Redesigning a minibinder against an SXP/RAL-2 family protein

The target is the SXP/RAL-2 family protein Ani s 5-like cation-binding domain-containing protein from Strongyloididae.

Target sequence: MIREGTETLPLTADEMKILTLVRDELTNKGKTSFDDFYQMLVEKNLELANKISSAREVWNSKFDHLQTDAKAWMEEVRQAKPSNGKTLTSEEMDEVMNRIRTSFNNLSDEAKKELEENFHAVVMQMGIENQNHMNGTTEGPNEE

Starting minibinder: SEEERKREILEEVLDPDFDPNEVSDEEAEKITYVLLEHLNNFYDKEIIKMFLEAGNYKAALKYAVYVYKEKKAAEEEALQ

The predicted pose of the binder on its target:
């Protein structure tokens, strides 16, 4: 019953328009809570709201299957995110990101592989370079 | 340079022939991060990050391009 790639439907133009209408209404009300956004989305288009919640369920499933070291690294990343209203200076942010990058580099090869395969976006956001021996090719040319 | 590559990406996504549905997941992710640097609305950024974190890179890209085009169109009208 599970089909490869068929359940990752892209957003339609109508769905994107609804997202921006909800965005605009909450922005005009001075709201800054994603919970408020989600509640309004449920009222306007339940099917679209379910796509949002389903994305979270996919994330949760991938996270739950990580080995312990990889989970700990992901938790370190989550705690460091400034999106929760923290105010960090540029210097403090750089130090945090360097710490997270160093922590990633100290992970086992297996944990790195899990994170590269399942949470590539997070790895890229932390500025961790993709290494050739992590590409999954048996032999590739080294890049300078 | 890195700044030149980012500028090229920003121009590419505005090209009428650009189709987010035809971009690989790897390229979609890279382009989306560049777009995030140029988006300011809290909800737009949270929606895009949520799709990225879920691994739905094409939905993330498609929405990022949509709101980036909206931003650029609004900036153009403000100059008239």
């Amino acid at each position: 019953m599970i089909r490869e790639g068929t359940e990752t439907l892209p957003l339609t133009a109508d769905e994107m328009k609804i997202l921006t209408l909800v965005r605009d209404e909450l922005t005009n009300k001075g709201k800054t809570s994603f919970d408020d956004f989600y509640q309004m989305l449920v009222e306007k288009n339940l099917e679209l709201a379910n796509k949002i919640s389903s994305a979270r369920e996919v994330w949760n499933s991938k996270f739950d299957h990580l080995q312990t070291d990889a989970k700990a690294w992901m938790e370190e990343v989550r705690q460091a995110k400034p999106s929760n209203g923290k105010t960090l200076t540029s210097e403090e942010m750089d130090e945090v990101m360097n710490r997270i990058r160093t922590s990633f580099n100290n992970l086992s090869d297996e944990a790195k592989k899990e994170l590269e395969e399942n949470f590539h976006a997070v790895v890229m956001q932390m500025g961790i370079e993709n290494q050739n021996h992590m590409n999954g090719t048996t032999e590739g040319p080294n890049e300078e | 340079s890195e700044e030149e590559r980012k500028r090229e990406i920003l121009e590419e996504v505005l090209d009428p022939d650009f189709d987010p549905n035809e971009v690989s997941d790897e390229e979609a992710e890279k382009i989306t991060y560049v777009l995030l640097e140029h988006l300011n609305n809290f909800y737009d950024k949270e929606i895009i990050k949520m799709f990225l974190e879920a691994g739905n890179y094409k939905a993330a890209l498609k929405y990022a391009v949509y709101v980036y085009k909206e931003k650029k169109a609004a900036e153009e009208e403000a100059l008239q």

All structures and effects on binding described here are computational predictions rather than measurements.

Round 1 replaces two of the binder's acids with amides, Glu29Gln and Asp44Asn. Glu29 hydrogen-bonds to target His120 and touches Ala121, while Asp44 forms a salt bridge with target Arg23. Bearing these replacements, the binder is predicted to bind with about unchanged strength, so the starting design remains the current lead. Gln29 makes no lasting contact, whereas Asn44 holds Arg23 through a hydrogen bond. Neither negative charge appears essential.

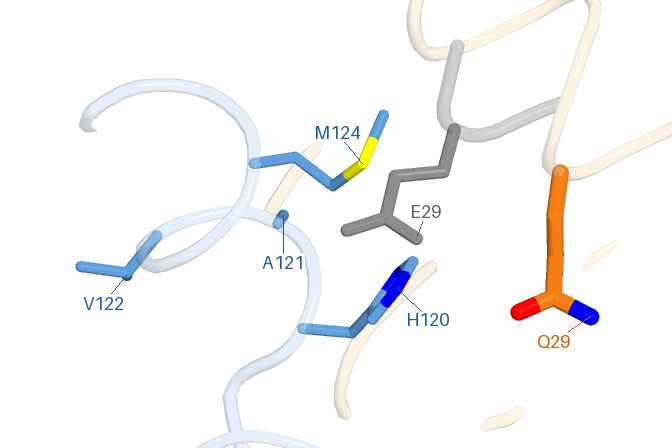
Glu29Gln, with the old side chain gray, the new one orange, and target residues including His120 and Ala121 blue. Dashes in these pictures mark polar contacts in a single prediction; only those that persist from model to model count as bonds in the text.

Round 2 tries Ile47Leu and Phe51Ala. Ile47 sits among target Leu19, Phe34 and Phe37, and Phe51 lies against target Leu11, Ile52 and Ala55. In silico, the variant's affinity is on par with the current lead, which stays. Leu47 adds target Ile52 to its neighbors, while the small Ala51 loses contact. A gain may offset a loss, or both changes may matter little.

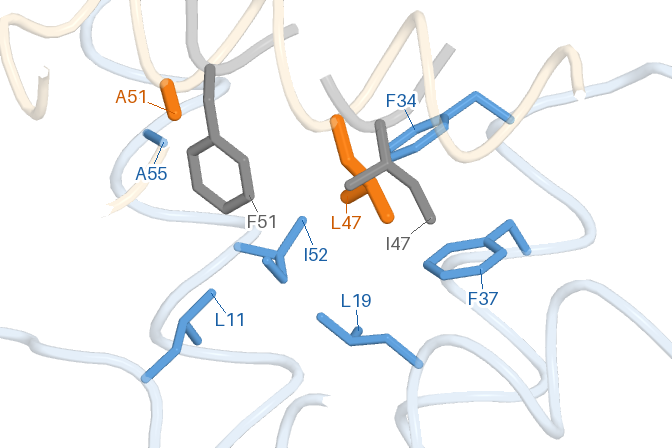
Ile47Leu and Phe51Ala among target Leu11, Leu19, Phe34, Phe37 and Ile52.

Round 3 combines Tyr43Arg with Val67Ala. Tyr43 touches target Arg23, Leu26, Phe34 and Phe37 and hydrogen-bonds to the backbone from Lys31 to Ser33; Val67 only grazes target Thr20 and Arg23. The pair is predicted to make little difference and is dropped. Ala67 has no steady partner, but Arg43 still meets Arg23 and Phe37 and bonds to the Thr32 and Ser33 backbone. Its long stem and polar tip probably cover part of tyrosine's role.

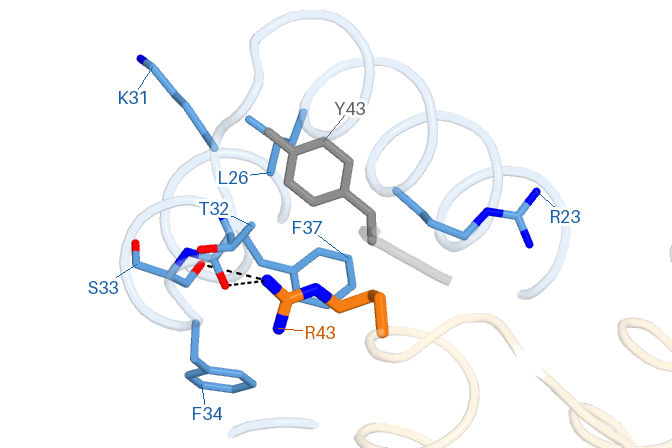
Tyr43Arg beside target Arg23, Thr32, Ser33 and Phe37.

Round 4 makes Lys62Gly and Glu70Asp in the binder's fourth helix. Lys62 bonds to the backbone of target Leu11 and touches Met16; Glu70 pairs with target Arg23, close to the negative Asp24. With both replacements, modelled binding strength is about the same, and the lead stands. The shorter residues only brush Met16 and Arg23, respectively. New contacts from binder Asn21 and Asn56 to the target's Thr8 to Pro10 stretch may compensate.

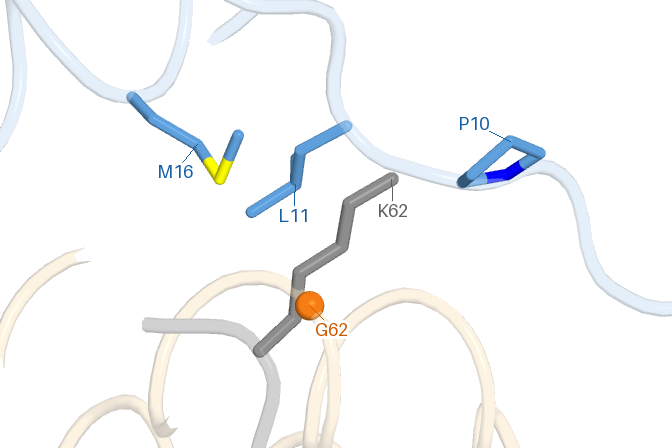
Lys62Gly near target Pro10, Leu11 and Met16.

Round 5 tests Glu29Arg and Phe51Ile, altering the acid that bonds to target His120 and the ring beside target Leu11, Ile52 and Ala55. Computed affinity is level with the current lead, and neither replacement is kept. Arg29 scarcely reaches His120, and Ile51 rests against target Leu9 instead. Together with the earlier rounds, this suggests that both positions are permissive.

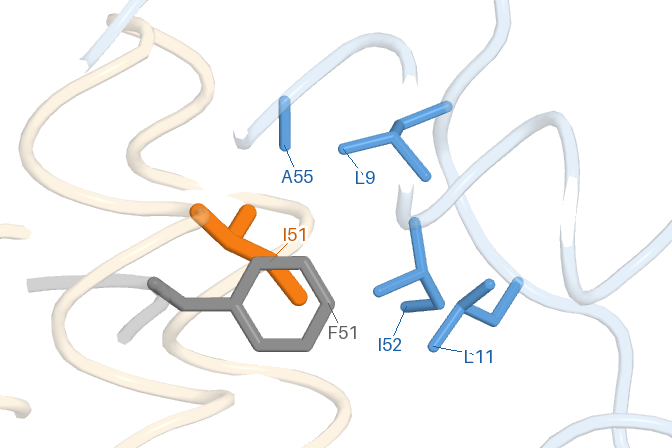
Phe51Ile with target Leu9, Leu11, Ile52 and Ala55.

Round 6 pairs Ile47Leu with Asn56His. Ile47 occupies the hydrophobic patch of target Leu19, Phe34 and Phe37, while Asn56, in a binder loop, skims target Thr8 and Leu9. The prediction is that the pair makes the binder bind better, and this variant becomes the current lead. Leu47 keeps the same partners and His56 settles against Leu9. Elsewhere, binder Phe42, Tyr43 and Lys49 gain contacts, though Glu53 leaves target Trp59. The histidine ring plausibly offers Leu9 more surface, but neither replacement is tested alone.

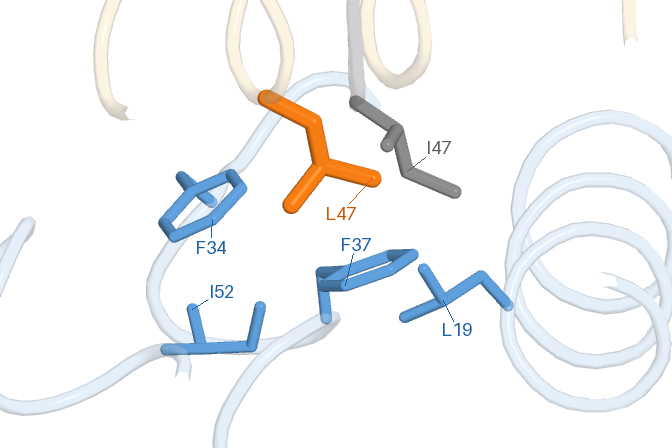
Ile47Leu amid target Leu19, Phe34, Phe37 and Ile52.

Round 7 introduces Tyr33Phe and Glu53Asp. In the new lead's model, Tyr33 lies against target His120, Ala121 and Met124. Glu53 forms a salt bridge and a backbone hydrogen bond with target Lys62, touches Phe119, and bonds to the His120 and Ala121 backbone. In silico, affinity improves, and both replacements are carried forward. Phe33 retains tyrosine's neighbors. Asp53 gives up the salt bridge but extends its hydrogen bonding to the backbone of target Val122. The shorter acid may fit this stretch of backbone more snugly, although removing the hydroxyl at position 33 could also contribute.

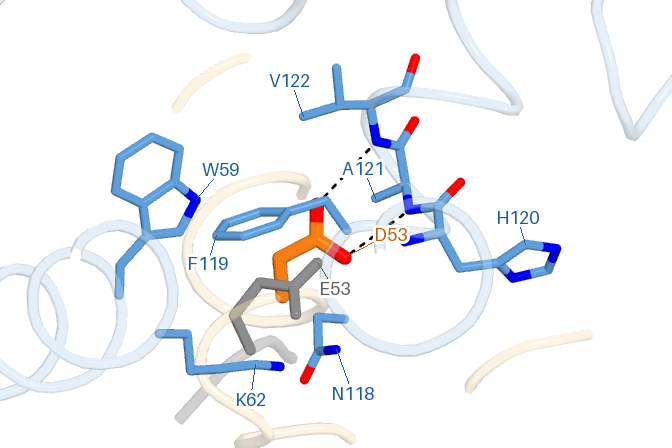
Glu53Asp beside target Lys62 and Phe119 through Val122.

Round 8 applies Leu47Ile and Tyr66Lys. Leu47 now contacts target Leu19, Phe34, Phe37 and Ile52, and Tyr66 covers target Met16, Lys17 and Thr20. Bearing these replacements, the binder is predicted to bind far less strongly, so the lead is retained. Ile47 loses Leu19 and Ile52, and Lys66 reaches only Met16. Poorer filling of the hydrophobic patch and a positive charge near target Lys17 are both plausible causes.

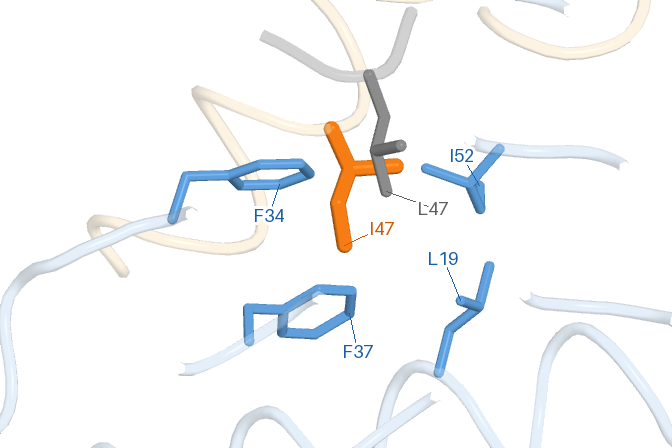
Leu47Ile with target Leu19, Phe34, Phe37 and Ile52.

Round 9 brings Ala59Lys and Tyr66Phe. Ala59 touches target Leu9, and Tyr66 lies along the target helix bearing Met16, Lys17 and Thr20. Modelled affinity is comparable to that of the current lead, which stays. Phe66 preserves the ring's contacts, suggesting that the hydroxyl is dispensable. Lys59 bonds to the Leu9 backbone and meets target Leu11, but binder His56 loses Leu9, perhaps an even trade.

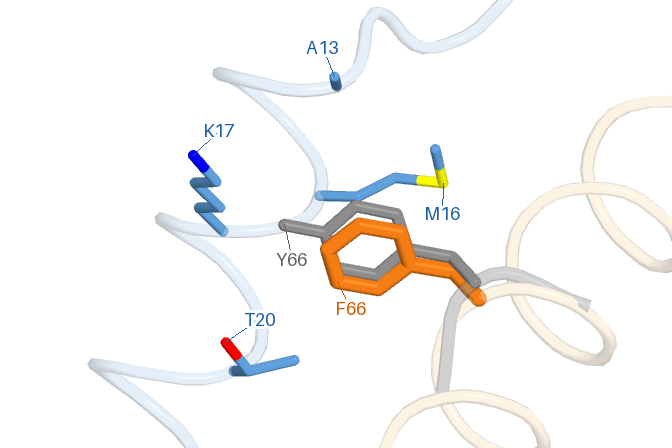
Tyr66Phe alongside target Met16, Lys17 and Thr20.

Round 10 tries Asp53Met and Tyr66Ser. Asp53 bonds to the target backbone from His120 to Val122, while Tyr66 spans target Met16, Lys17 and Thr20. The pair is predicted to worsen binding and is discarded. Met53 touches target Trp59, Phe119 and Val122 but cannot reproduce the acid's hydrogen bonds, and Ser66 keeps only Met16. Hydrophobic contact may be a poor substitute for those bonds, though the missing ring could also count.

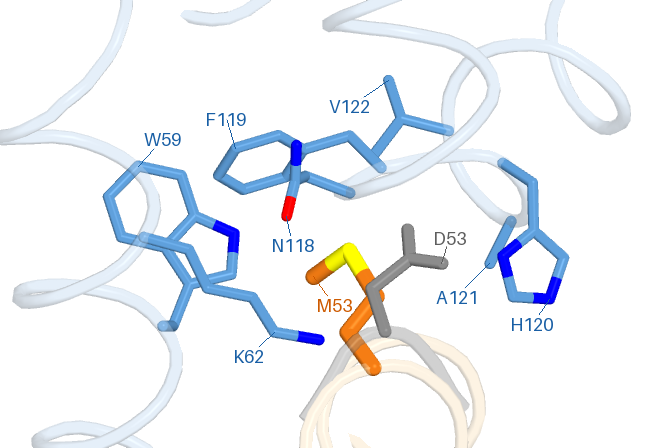
Asp53Met near target Trp59, Lys62, Phe119 and Val122.

Round 11 tests Lys62His and Tyr66Leu. Binder Lys62 bonds to the backbone of target Leu11, and Tyr66 rests on target Met16, Lys17 and Thr20. So modified, the binder is expected to bind about as strongly, leaving the lead in place. Both new side chains contact only Met16. Reaching Lys17 and Thr20 therefore seems optional, at least in this combination.

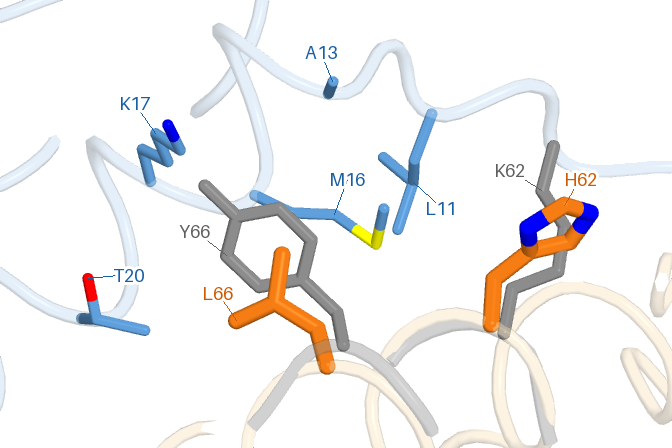
Tyr66Leu and Lys62His with target Leu11, Met16, Lys17 and Thr20.

Round 12 replaces two aromatic residues through Phe33Glu and Tyr63Leu. Phe33 meets target His120, Ala121 and Met124; Tyr63 meets target Met16, Leu19 and Thr20. In silico, affinity declines relative to the current lead, and the variant is set aside. Glu33 retains only Met124, and Leu63 loses Thr20. A charged group probably suits the largely nonpolar surface at position 33 poorly, but the smaller residue at 63 may share the blame.

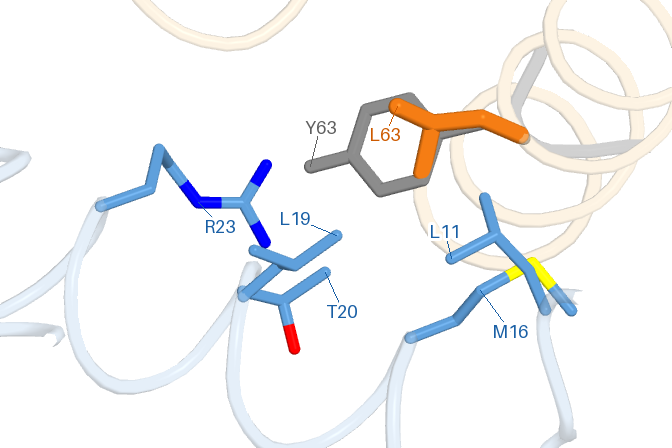
Tyr63Leu facing target Met16, Leu19 and Thr20.

Round 13 makes Glu2Met and Glu70Asp. Glu2, in the binder's first helix, has no steady target partner, while Glu70 forms a salt bridge with target Arg23. These replacements are predicted to weaken binding and are not kept. Met2 also stays out of contact, and Asp70 hardly reaches Arg23. Because Glu70Asp is tolerated in round 4, the lost bridge alone does not explain the result; the surrounding sequence or Met2 may matter.

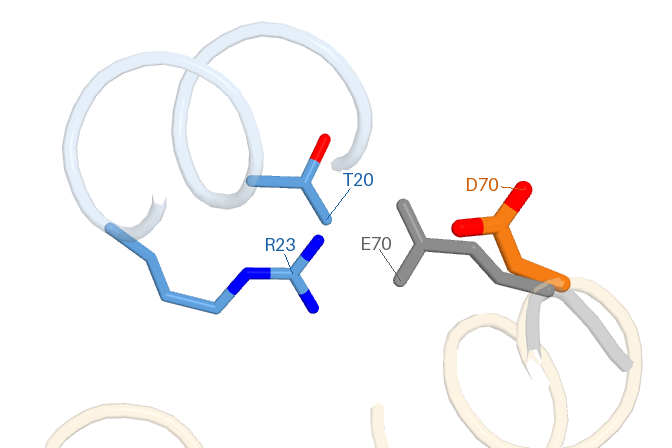
Glu70Asp near target Thr20 and Arg23.

Round 14 combines Asp53Glu with His56Glu. Asp53 engages the target backbone from His120 to Val122, and His56 touches target Leu9 and Ala55. Carrying both, the binder is predicted to bind much more weakly, and the lead is unchanged. Glu53 contacts target Trp59 and Lys62 but lacks the bonds to that backbone stretch, while Glu56 hydrogen-bonds to target Thr8 and Leu9 and leaves Ala55. Since glutamate does reach part of the stretch in the previous lead, the large penalty may reflect the two changes acting together.

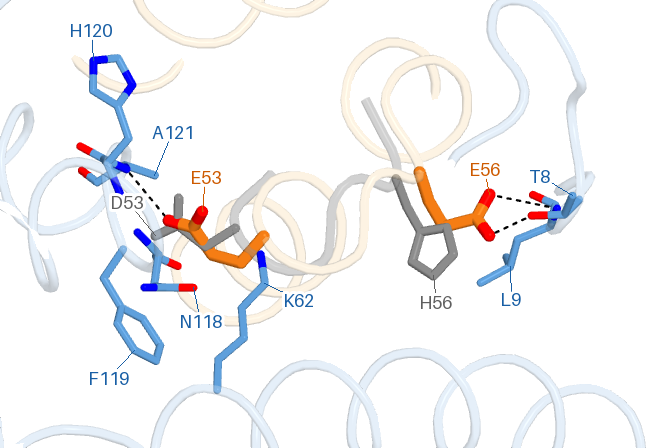
Asp53Glu and His56Glu with target Thr8, Leu9, Lys62, His120 and Ala121.

Round 15 introduces Asp53Trp and Tyr66Leu, changing the acid bonded to target His120 through Val122 and the ring over target Met16, Lys17 and Thr20. Computed affinity falls below the current lead, which is kept. The binder shifts on the target, with Trp53 against target Trp59 and Val122 and Leu66 against Met16. As Leu66 is tolerated in round 11, tryptophan's bulk and the lost hydrogen bonds are the likelier cause.

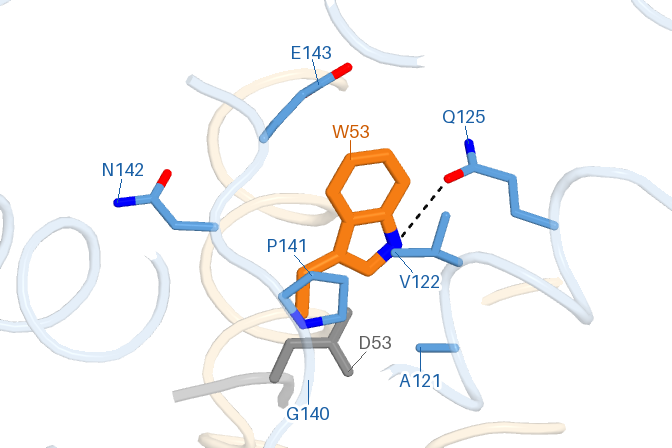
Asp53Trp with target residues including Ala121, Val122 and Gln125.

Round 16 tries Asn41Thr and Asp44Asn. Asn41, in a binder loop, touches target Arg23 and hydrogen-bonds to Thr27; Asp44 pairs with the charge of Arg23. The prediction is essentially no change in binding, and neither replacement is adopted. Thr41 keeps Arg23 but loses Thr27, and Asn44 again hydrogen-bonds to Arg23. These polar contacts may contribute little because water competes for them.

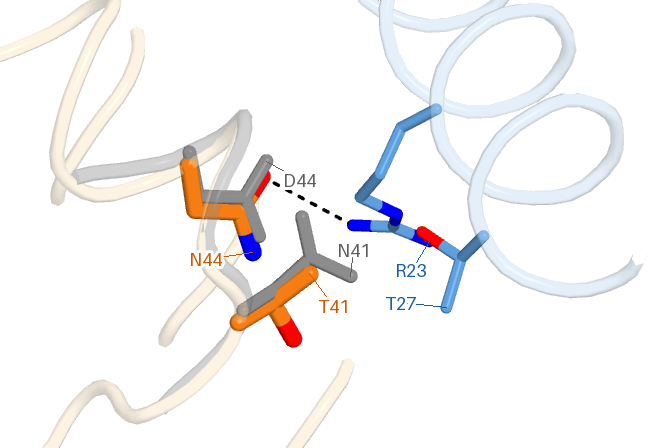
Asn41Thr and Asp44Asn beside target Arg23 and Thr27.

Round 17 applies Ala59Lys and Lys62Asn. Ala59 sits against target Leu9, and binder Lys62 bonds to the backbone of target Leu11. With these replacements, predicted binding strength is similar, so the lead stays. Lys59 bonds to the backbone of target Glu7 and Leu9, and both new residues touch Pro10. As in round 9, binder His56 loses Leu9, so contacts along this target loop may simply be redistributed.

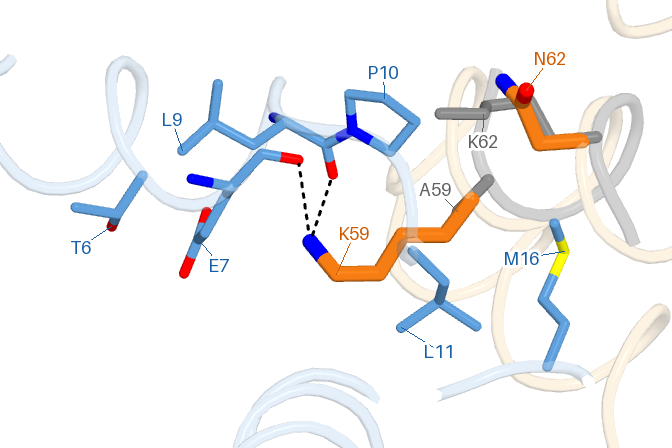
Ala59Lys and Lys62Asn along target Glu7, Leu9, Pro10 and Leu11.

Round 18 pairs Lys6Asn with Phe33Ile. Lys6 makes no lasting target contact, while Phe33 lies against target His120, Ala121 and Met124. In silico, affinity drops relative to the current lead, and the pair is rejected. Asn6 remains out of contact, Ile33 trades His120 for target Gln125, and binder Lys49 loses Ala121 and Gln125. A branched side chain may fit here less well than a flat ring, although Asn6 could also destabilize its helix.

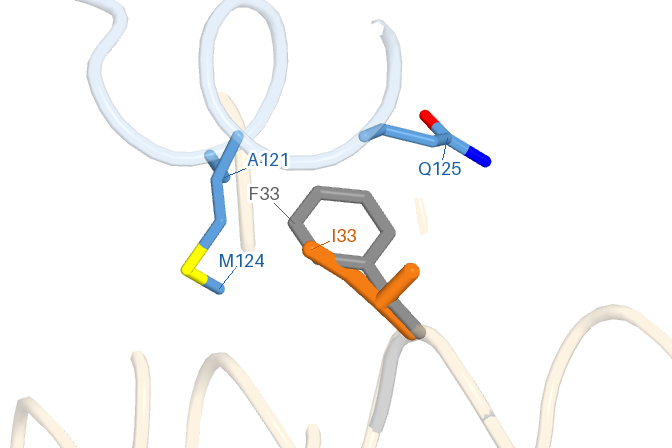
Phe33Ile near target Ala121, Met124 and Gln125, with the old binder overlaid on the new pose.

Round 19 tests Phe33Tyr and Met50Asp. Phe33 contacts target His120, Ala121 and Met124, and Met50 lies across target Ala55, Arg56 and Trp59. Together they are predicted to make the binder bind worse, and the lead holds. Tyr33 keeps only Ala121, while Asp50 exchanges methionine's packing for a salt bridge with Arg56. That bridge may not repay the lost nonpolar contact, though the restored hydroxyl could also cost something.

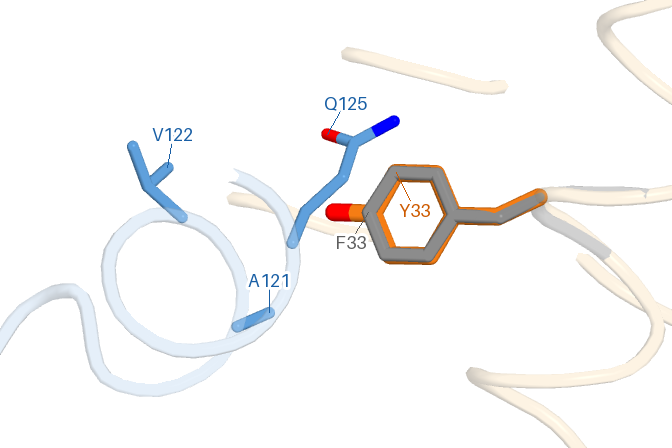
Phe33Tyr near target Ala121, Val122 and Gln125, with the old binder overlaid on the new pose.

The best design overall comes from round 7 and carries Tyr33Phe, Ile47Leu, Glu53Asp and Asn56His. It is predicted to bind far better than the starting design, and its interface is modelled with confidence.

Final minibinder: SEEERKREILEEVLDPDFDPNEVSDEEAEKITFVLLEHLNNFYDKELIKMFLDAGHYKAALKYAVYVYKEKKAAEEEALQ

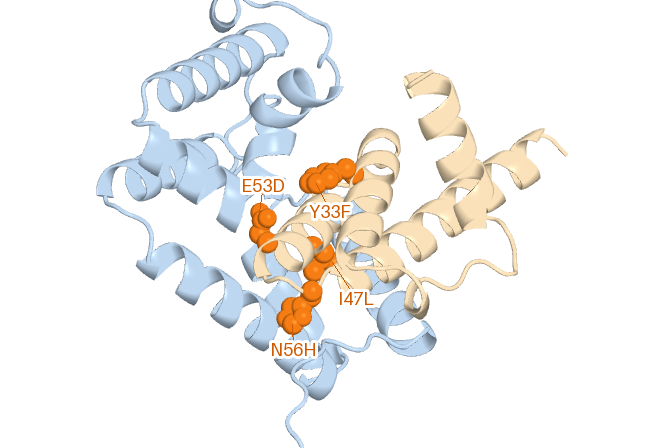
The final complex, with the target pale blue, the binder pale orange, and side chains that differ from the start as orange spheres.

Because replacements come in pairs, each position's preference is an inference. The predictions favor a short acid at binder position 53, where aspartate bonds to the target backbone from His120 to Val122, and phenylalanine at 33, against target His120, Ala121 and Met124. They also favor leucine at 47 in the patch of target Leu19, Phe34, Phe37 and Ile52, histidine at 56 beside target Leu9, and methionine at 50 against target Trp59. Along the target's Met16 helix, they support keeping binder Tyr63 and an aromatic residue or leucine at 66.

Binder positions 29, 41, 43, 44, 51, 59, 62 and 67 appear to tolerate the replacements tried, without a predicted gain, while shortening Glu70 gives mixed results. The predictions argue against longer or bulkier residues at 53, acids at 33, 50 or 56, isoleucine at 33 or 47, and lysine or serine at 66. Overall, they favor closely fitted nonpolar surfaces and a well-placed aspartate over simply adding polar contacts.